A binder at this site has to meet several kinds of chemistry at once. The target, a Vibrio protein containing a GmrSD restriction endonuclease N-terminal domain, presents a helical face rich in arginine, strands with aliphatic and aromatic side chains, and loops with exposed backbone. Charges, nonpolar surface and hydrogen-bonding groups all lie within reach of one small protein. The structures and the effects on binding described here come from a model's predictions, not from measurement.

Target sequence, which may cover a single domain: MTNEEKLQLFEHQCRHSTYTLFAHETSIELHDAFDRLGFYLFRSEYRQLLKEKGISSVSEANSPELLKELAEKVLSCVPEFQRDNDKWTSDMQESFIHNLLKGFKAPDIILYSLDGSNSNCFILDGLQRLTAIMRFLVLSDMKFPIGNGEFIESKLVTDAGFSFFGMRNSALRIKVFHFKNELAAVDHYIEINENITHSTDDIQRAKEYRAKLIESANSQ

Starting design, a 66-residue minibinder: SKEEIKEIEEYLKKAFDNIMKLLEEDPDDKELIDFAKEFIENASKKIEDEELKEEFKKRLEEFLNR

Structure prediction before any mutation:
Amino acid sequence: MTNEEKLQLFEHQCRHSTYTLFAHETSIELHDAFDRLGFYLFRSEYRQLLKEKGISSVSEANSPELLKELAEKVLSCVPEFQRDNDKWTSDMQESFIHNLLKGFKAPDIILYSLDGSNSNCFILDGLQRLTAIMRFLVLSDMKFPIGNGEFIESKLVTDAGFSFFGMRNSALRIKVFHFKNELAAVDHYIEINENITHSTDDIQRAKEYRAKLIESANSQ
Amino acid sequence: SKEEIKEIEEYLKKAFDNIMKLLEEDPDDKELIDFAKEFIENASKKIEDEELKEEFKKRLEEFLNR
């Protein structure tokens, strides 16, 4: 094989790889963050939920019942091969939102899609950040220190909404990987984590799930 | 590898149908329109079927001009 023939073959392989078809990146602002994220994760169901509640945004509801429904939907978007993420405490959630309002640049929320759209995505990373944002926007039951032993209730901030600098200036970065199928998503997760100092148990769970996907594909 | 390309093109055709269905449900969603354009650009890099590339472009243009 000549070097030119090798290069043409390799370019063909790279062009038609099914590993990652492409990645979509965007930023969303905190004041409407969950409405936007709801459209990324479960757009049709989210739209139906808003219609049933008679609201145009989840921040209008101030409802523990609504928060519970949304939390269950968000949790269902976490793939089975990575369910052992540590939960944040209430204080960790409050600290995250407080810092975000002050301009903290949070790590990207990482999603993936199997149907080519940005509307039925799964969560690879960012579940706890999403959960904190959801609590902040839906219940607004947080407190932030403002010095001299005084606190501000987060409801004052969410009621101010877009008119409050932190609500319109805070941005969340979203990355959506587009995979042909779940096997490609699992392969991506395994390869990335094998190149980082990670728990062997995390990688082993994904490898076991991969074996089940291959078994299922072979039976069809 | 001809089979792999065919599988990718079948996936991309189905994916584009899903995107267009979402646009029909929310035809004025600027972010979704921008994503449809991004999808076509990226999908074109993976498609060998030139008629399929043109079909995606034509369908989006017709949608935008309705």

The binder engages the site with two helices and the loop between them. Its first helix follows the target's loops around G116 and K180, its second crosses the target's F22 and H24, and acidic residues in and just after the connecting loop face the target's R36, R43 and R47. Each mutant is made from the best design so far and compared with it.

Changing N to V at position 18, in the binder's first helix, gives a mutant that is predicted to bind far worse. The asparagine hydrogen-bonds to the backbone of the target's D115, whereas with valine the model cannot place the binder reliably. Valine has no polar group to offer that backbone, and its branched shape is less suited to a helix, so either could contribute. N18 stays.

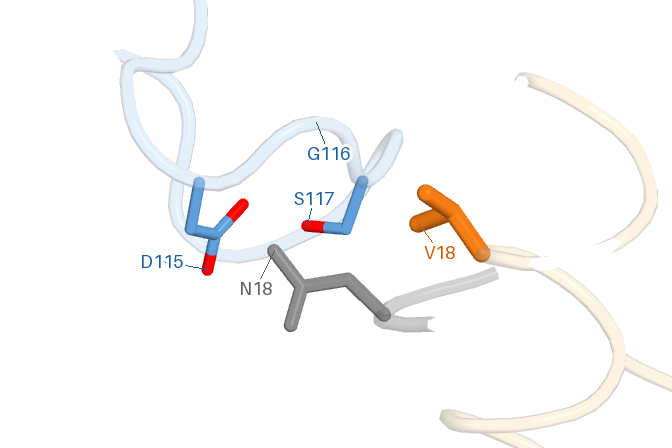
N to V at binder position 18 beside the target's D115, G116 and S117, with the old side chain gray, the new one orange and target residues blue. Dashes in these pictures mark polar contacts in a single prediction; a bond that most other predictions lack is treated as absent in the text.

With Y to H at position 11, also in the first helix, the modelled interaction gets weaker. The tyrosine rests against the target's L21, F179 and K180 and hydrogen-bonds to the backbone of G116 and F179. Histidine still reaches L21 and K180 but bonds to the backbone of K180 instead. Elsewhere, binder I8 leaves the target's T18, and binder D26 loses its salt bridge to R43. The smaller ring seems to fill this spot less fully in this design, and the mutation is not kept.

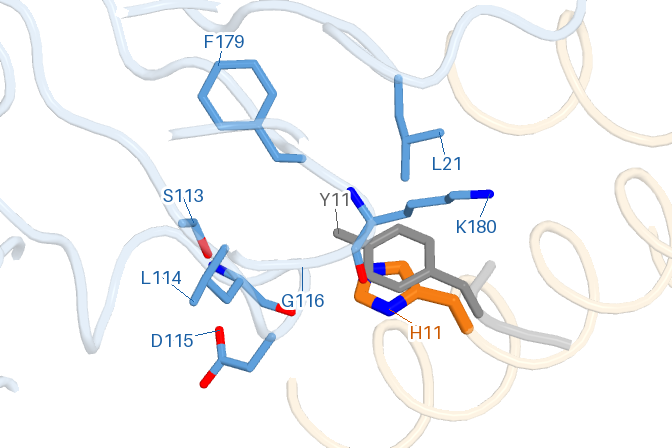
Y to H at binder position 11, with the target's L21, S113 to G116, F179 and K180.

A mutant combining E to K at position 25 with E to L at position 38 is far inferior by the score. Binder E25, at the end of the first helix, only grazes the target's S44, while E38, in the second helix, lies against the target's H24 and hydrogen-bonds to it. The mutant has no dependable docked structure. Leucine cannot make that hydrogen bond, and lysine brings positive charge toward an arginine-rich face, but the two effects cannot be separated.

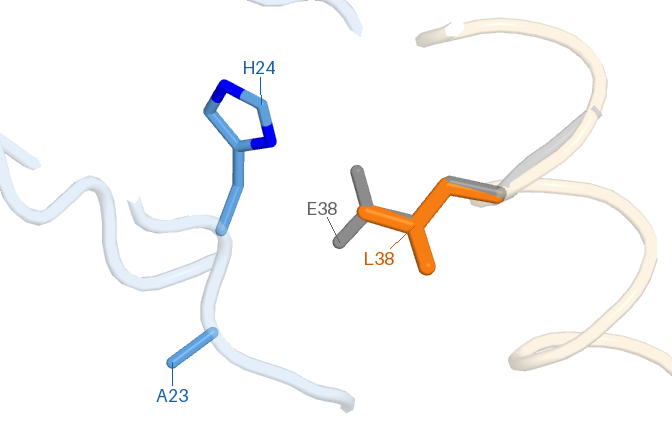
E to L at binder position 38 near the target's A23 and H24, with the mutant laid onto the earlier design's pose.

D to T at position 26, together with E to T at position 38, is expected to reduce affinity sharply. In the binder's connecting loop, D26 forms salt bridges with the target's R43 and R47, and E38 supplies the bond to H24. Threonine is neutral and short, so it probably replaces neither carboxylate. The model finds no convincing arrangement for this complex, and either mutation could be responsible.

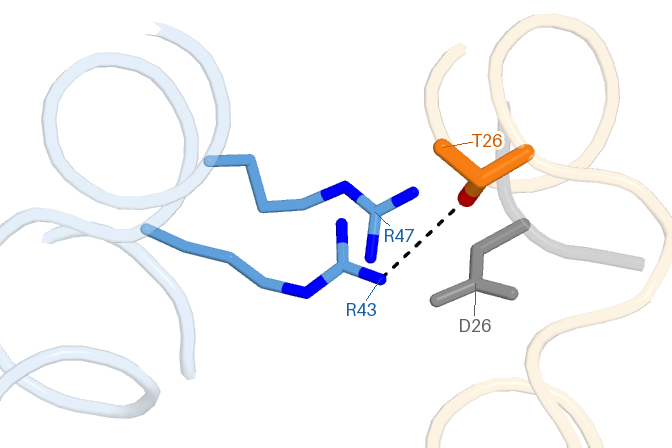
D to T at binder position 26, with the target's R43 and R47.

Pairing E to K at position 38 with E to N at position 48 makes the design much less likely to bind, by the model. Binder E48, in a loop after the second helix, touches and hydrogen-bonds to the target's H16, so both mutations remove a glutamate that partners a histidine. The mutant's placement is too uncertain to read new contacts from. Three different replacements of E38 have now accompanied large predicted losses, which suggests that it matters, although none was tested alone.

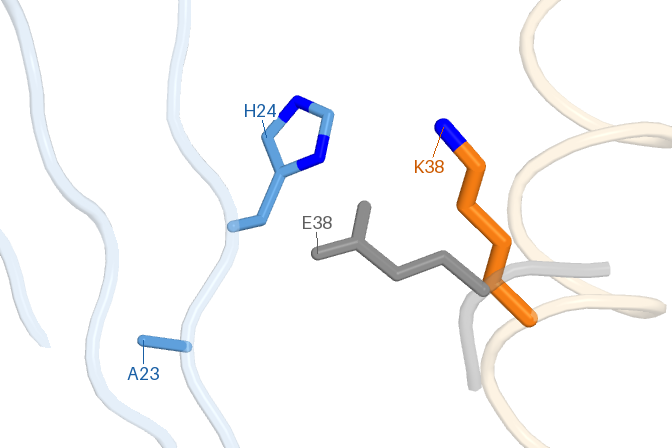
E to K at binder position 38, with the target's A23 and H24.

The mutant with L to D at position 32, early in the second helix, is predicted to bind better. Leucine makes only glancing contact with the target's R43, while aspartate forms a salt bridge with it. Binder D26 gives up its own bridge to R43, and binder F35 loses contact with the target's S117. The net gain suggests that position 32 is a better place from which to pair with this arginine. The mutant carrying D32 becomes the best design so far.

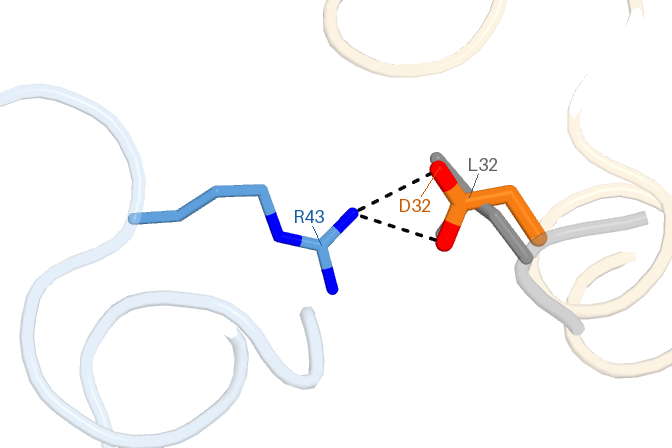
L to D at binder position 32, with the target's R43.

When I to E at position 19 is combined with L to S at position 22, the modelled interaction gets much weaker. These first-helix residues cover a target loop, I19 lying against G116 and S117, and L22 against S119. Glutamate only skims that loop. Serine finds a hydrogen bond to the target's R43, and binder E25 gains one to S44, yet these do not compensate. The loop appears to favor nonpolar cover, though each mutation's share is unknown. Both are dropped.

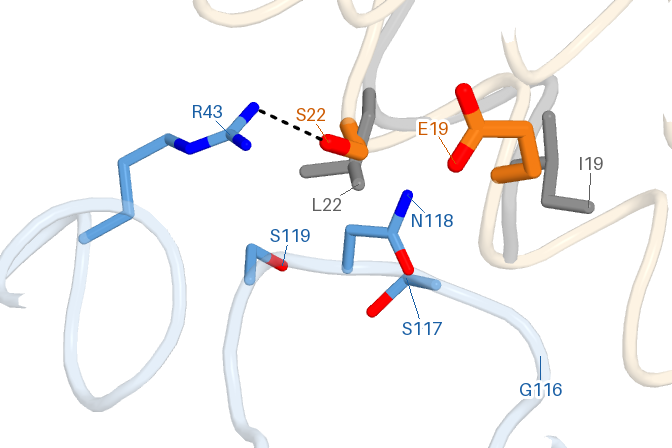
L to S at binder position 22 and I to E at position 19, with the target's R43 and G116 to S119.

Y to D at position 11 yields a mutant that is far less likely to bind, by the model. In the best design so far, the tyrosine contacts the target's L21, F179 and K180 and hydrogen-bonds to the backbone of F179. With aspartate, no reliable complex emerges. A negative charge might seem a match for K180, but this short side chain probably cannot supply a ring's surface or donate a hydrogen bond to the backbone.

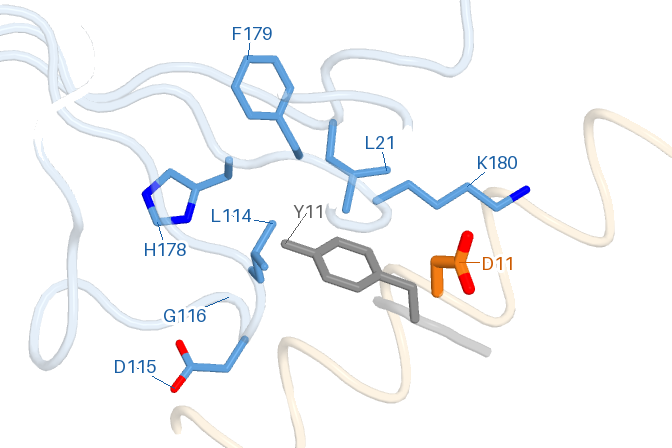
Y to D at binder position 11, with the target's L21, L114 to G116 and H178 to K180.

Y to H at position 11, this time with K to L at position 46, is expected to enhance affinity. Histidine retains the contact with the target's K180 but not tyrosine's contacts with L21 and F179. At the end of the second helix, leucine gives up lysine's hydrogen bond to the backbone of the target's R15 and stays against L21, a natural nonpolar partner. Binder A15 also settles against the target's G116. Since histidine alone was unfavorable earlier, it is tempting to credit leucine, but that comparison lacked D32, and L46 is never tested alone. Both mutations enter the best design so far.

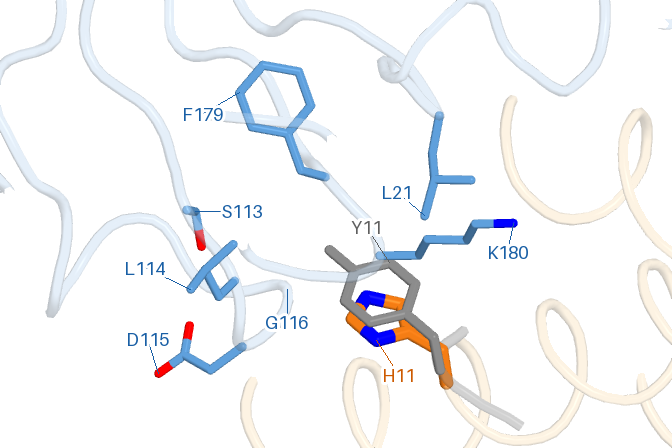
Y to H at binder position 11, with the target's L21, S113 to G116, F179 and K180.

A to G at position 15, in the first helix, is superior by the score. Alanine's methyl group sits against the target's G116, whereas glycine only brushes D115 and G116. Meanwhile, binder H11 gains a hydrogen bond to the backbone of the target's F179, and binder E31 comes to lie against Y40. Glycine usually costs helix stability, but here removing the methyl may let the helix seat more comfortably against the loop. G15 is carried forward in the best design so far.

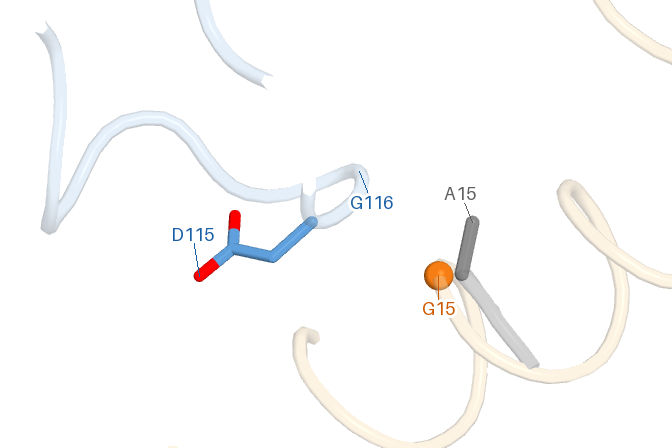
A to G at binder position 15, with the target's D115 and G116.

After K to N at position 14, predicted binding is essentially unchanged. Neither side chain at this first-helix position keeps a consistent contact with the target, which fits the indifference. Binder L22 picks up a contact with the target's R43, and binder E31 no longer lies against Y40, with no clear net effect. K14 is retained.

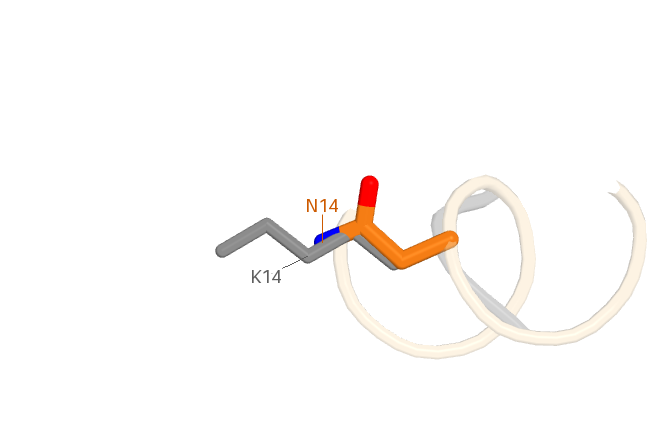
K to N at binder position 14, with no target residue close enough to be drawn.

The mutant with D to A at position 32 is predicted to bind worse. Aspartate's salt bridge with the target's R43 gives way to faint contact with the target's F39 and R43. Binder D29 takes up a bridge to R43 and binder E25 bonds to S44, while E31 stops resting against the target's Y40. Alanine, like the original leucine, is less favorable than aspartate, so the benefit seems to come from the carboxylate and not simply from a smaller side chain. D32 stays.

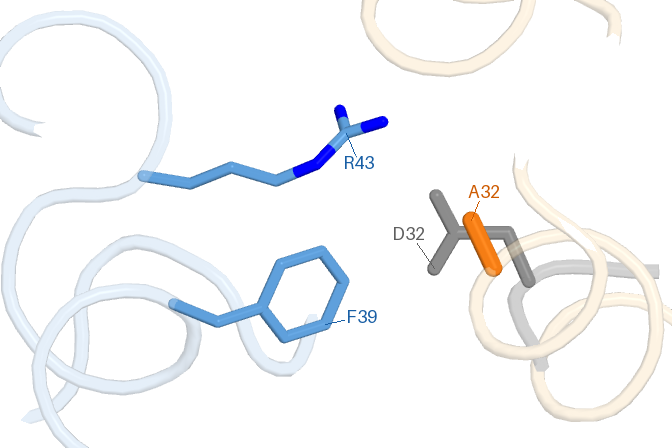
D to A at binder position 32, with the target's F39 and R43.

L to F at position 12, in the first helix, leaves the modelled interaction about as strong as before. Leucine sits at the edge of contact with the target's L21 and F22, and phenylalanine reaches both properly. However, binder H11 loses its hydrogen bond to the backbone of F179, and binder E31 slips off Y40. The added nonpolar contact may be offset by these shifts, and L12 is kept.

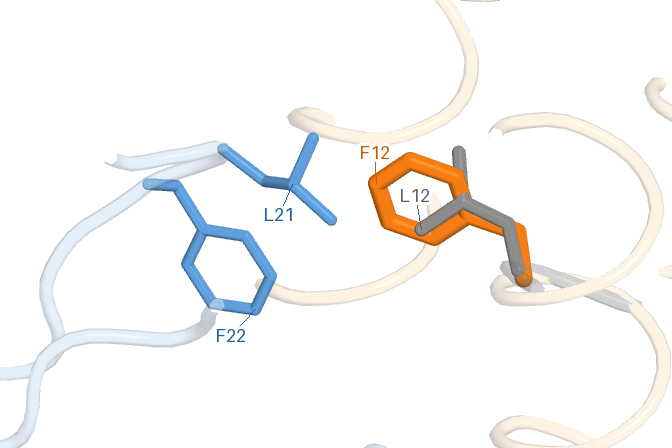
L to F at binder position 12, with the target's L21 and F22.

For L to E at position 12, the result is far inferior by the score. Glutamate keeps only a marginal contact with the target's L21 and none with F22. Binder H11 gains a bond to the backbone of the target's L114, and E31 again moves off Y40. Because leucine and phenylalanine perform alike, the likely problem is a charge placed in nonpolar surroundings, where it would shed water without finding a partner. The mutation is discarded.

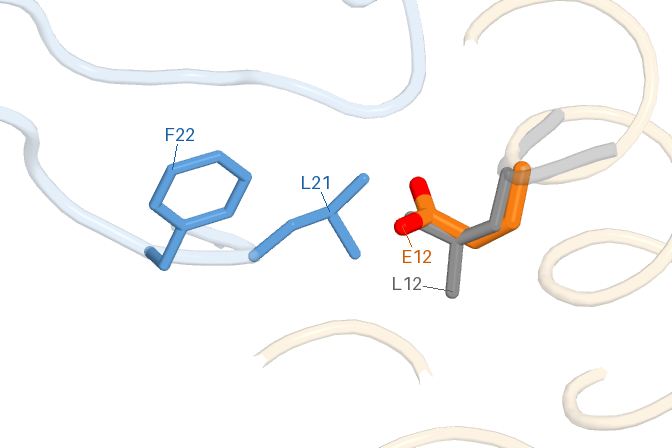
L to E at binder position 12, with the target's L21 and F22.

D to W at position 32 is expected to reduce affinity greatly. Tryptophan spreads over the target's F39, R43 and S119 but cannot form aspartate's salt bridge, which binder D26 takes up instead. Other contacts disappear: binder L22 with the target's S119, binder E31 with Y40, and binder F35 with the target's F22. The bulky ring probably pushes its neighbors out of place as well as removing the charge, so D32 remains.

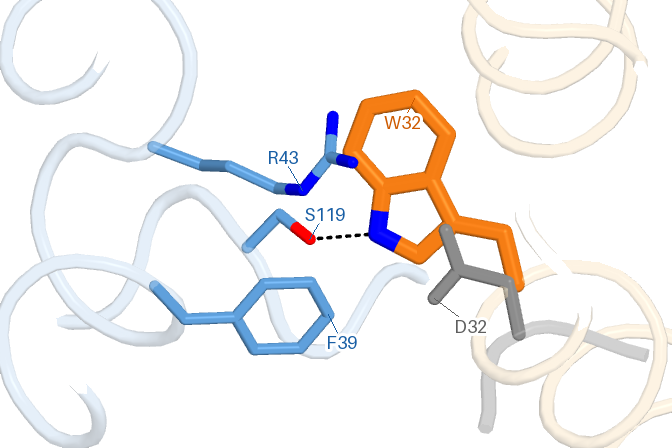
D to W at binder position 32, with the target's F39, R43 and S119.

The best design overall carries Y to H at position 11, A to G at position 15, L to D at position 32 and K to L at position 46. It is predicted to bind far better than the starting design, and the model is confident in its interface.

Final design: SKEEIKEIEEHLKKGFDNIMKLLEEDPDDKEDIDFAKEFIENASKLIEDEELKEEFKKRLEEFLNR

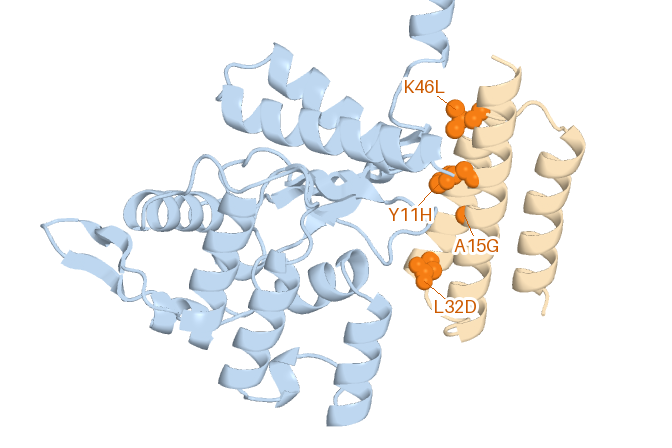
The whole final complex, with the target pale blue, the binder pale orange and the side chains that differ from the start shown as orange spheres.

Against the target's arginine-rich helix, the predictions favor carboxylates. The clearest case is binder D32 opposite R43, where leucine, alanine and tryptophan are all less favorable. Binder D26 and D29 pair with R47, E31 with R36 and, at the other end of the site, E7 with K180, although none of these is tested singly.

Along the target's loop from D115 to S119, the predictions favor a close fit: a hydrogen-bonding asparagine at binder position 18, glycine over alanine at 15, and nonpolar side chains at 19 and 22, judged as a pair. Position 11 suits a ring that can bond to the backbone near the target's F179 and K180, with histidine favored only in a design that also has D32 and L46.

Over the target's strands, the modelled interface relies on nonpolar residues, with binder F35 and F39 on the target's F22 and binder I8 and L46 on L21, and with leucine or phenylalanine serving at position 12. Binder E38 is worth keeping as the partner of the target's H24. The predictions argue against acids at positions 11 and 12, bulk at 32 and valine at 18, and against adding contacts in one place at the expense of those around it.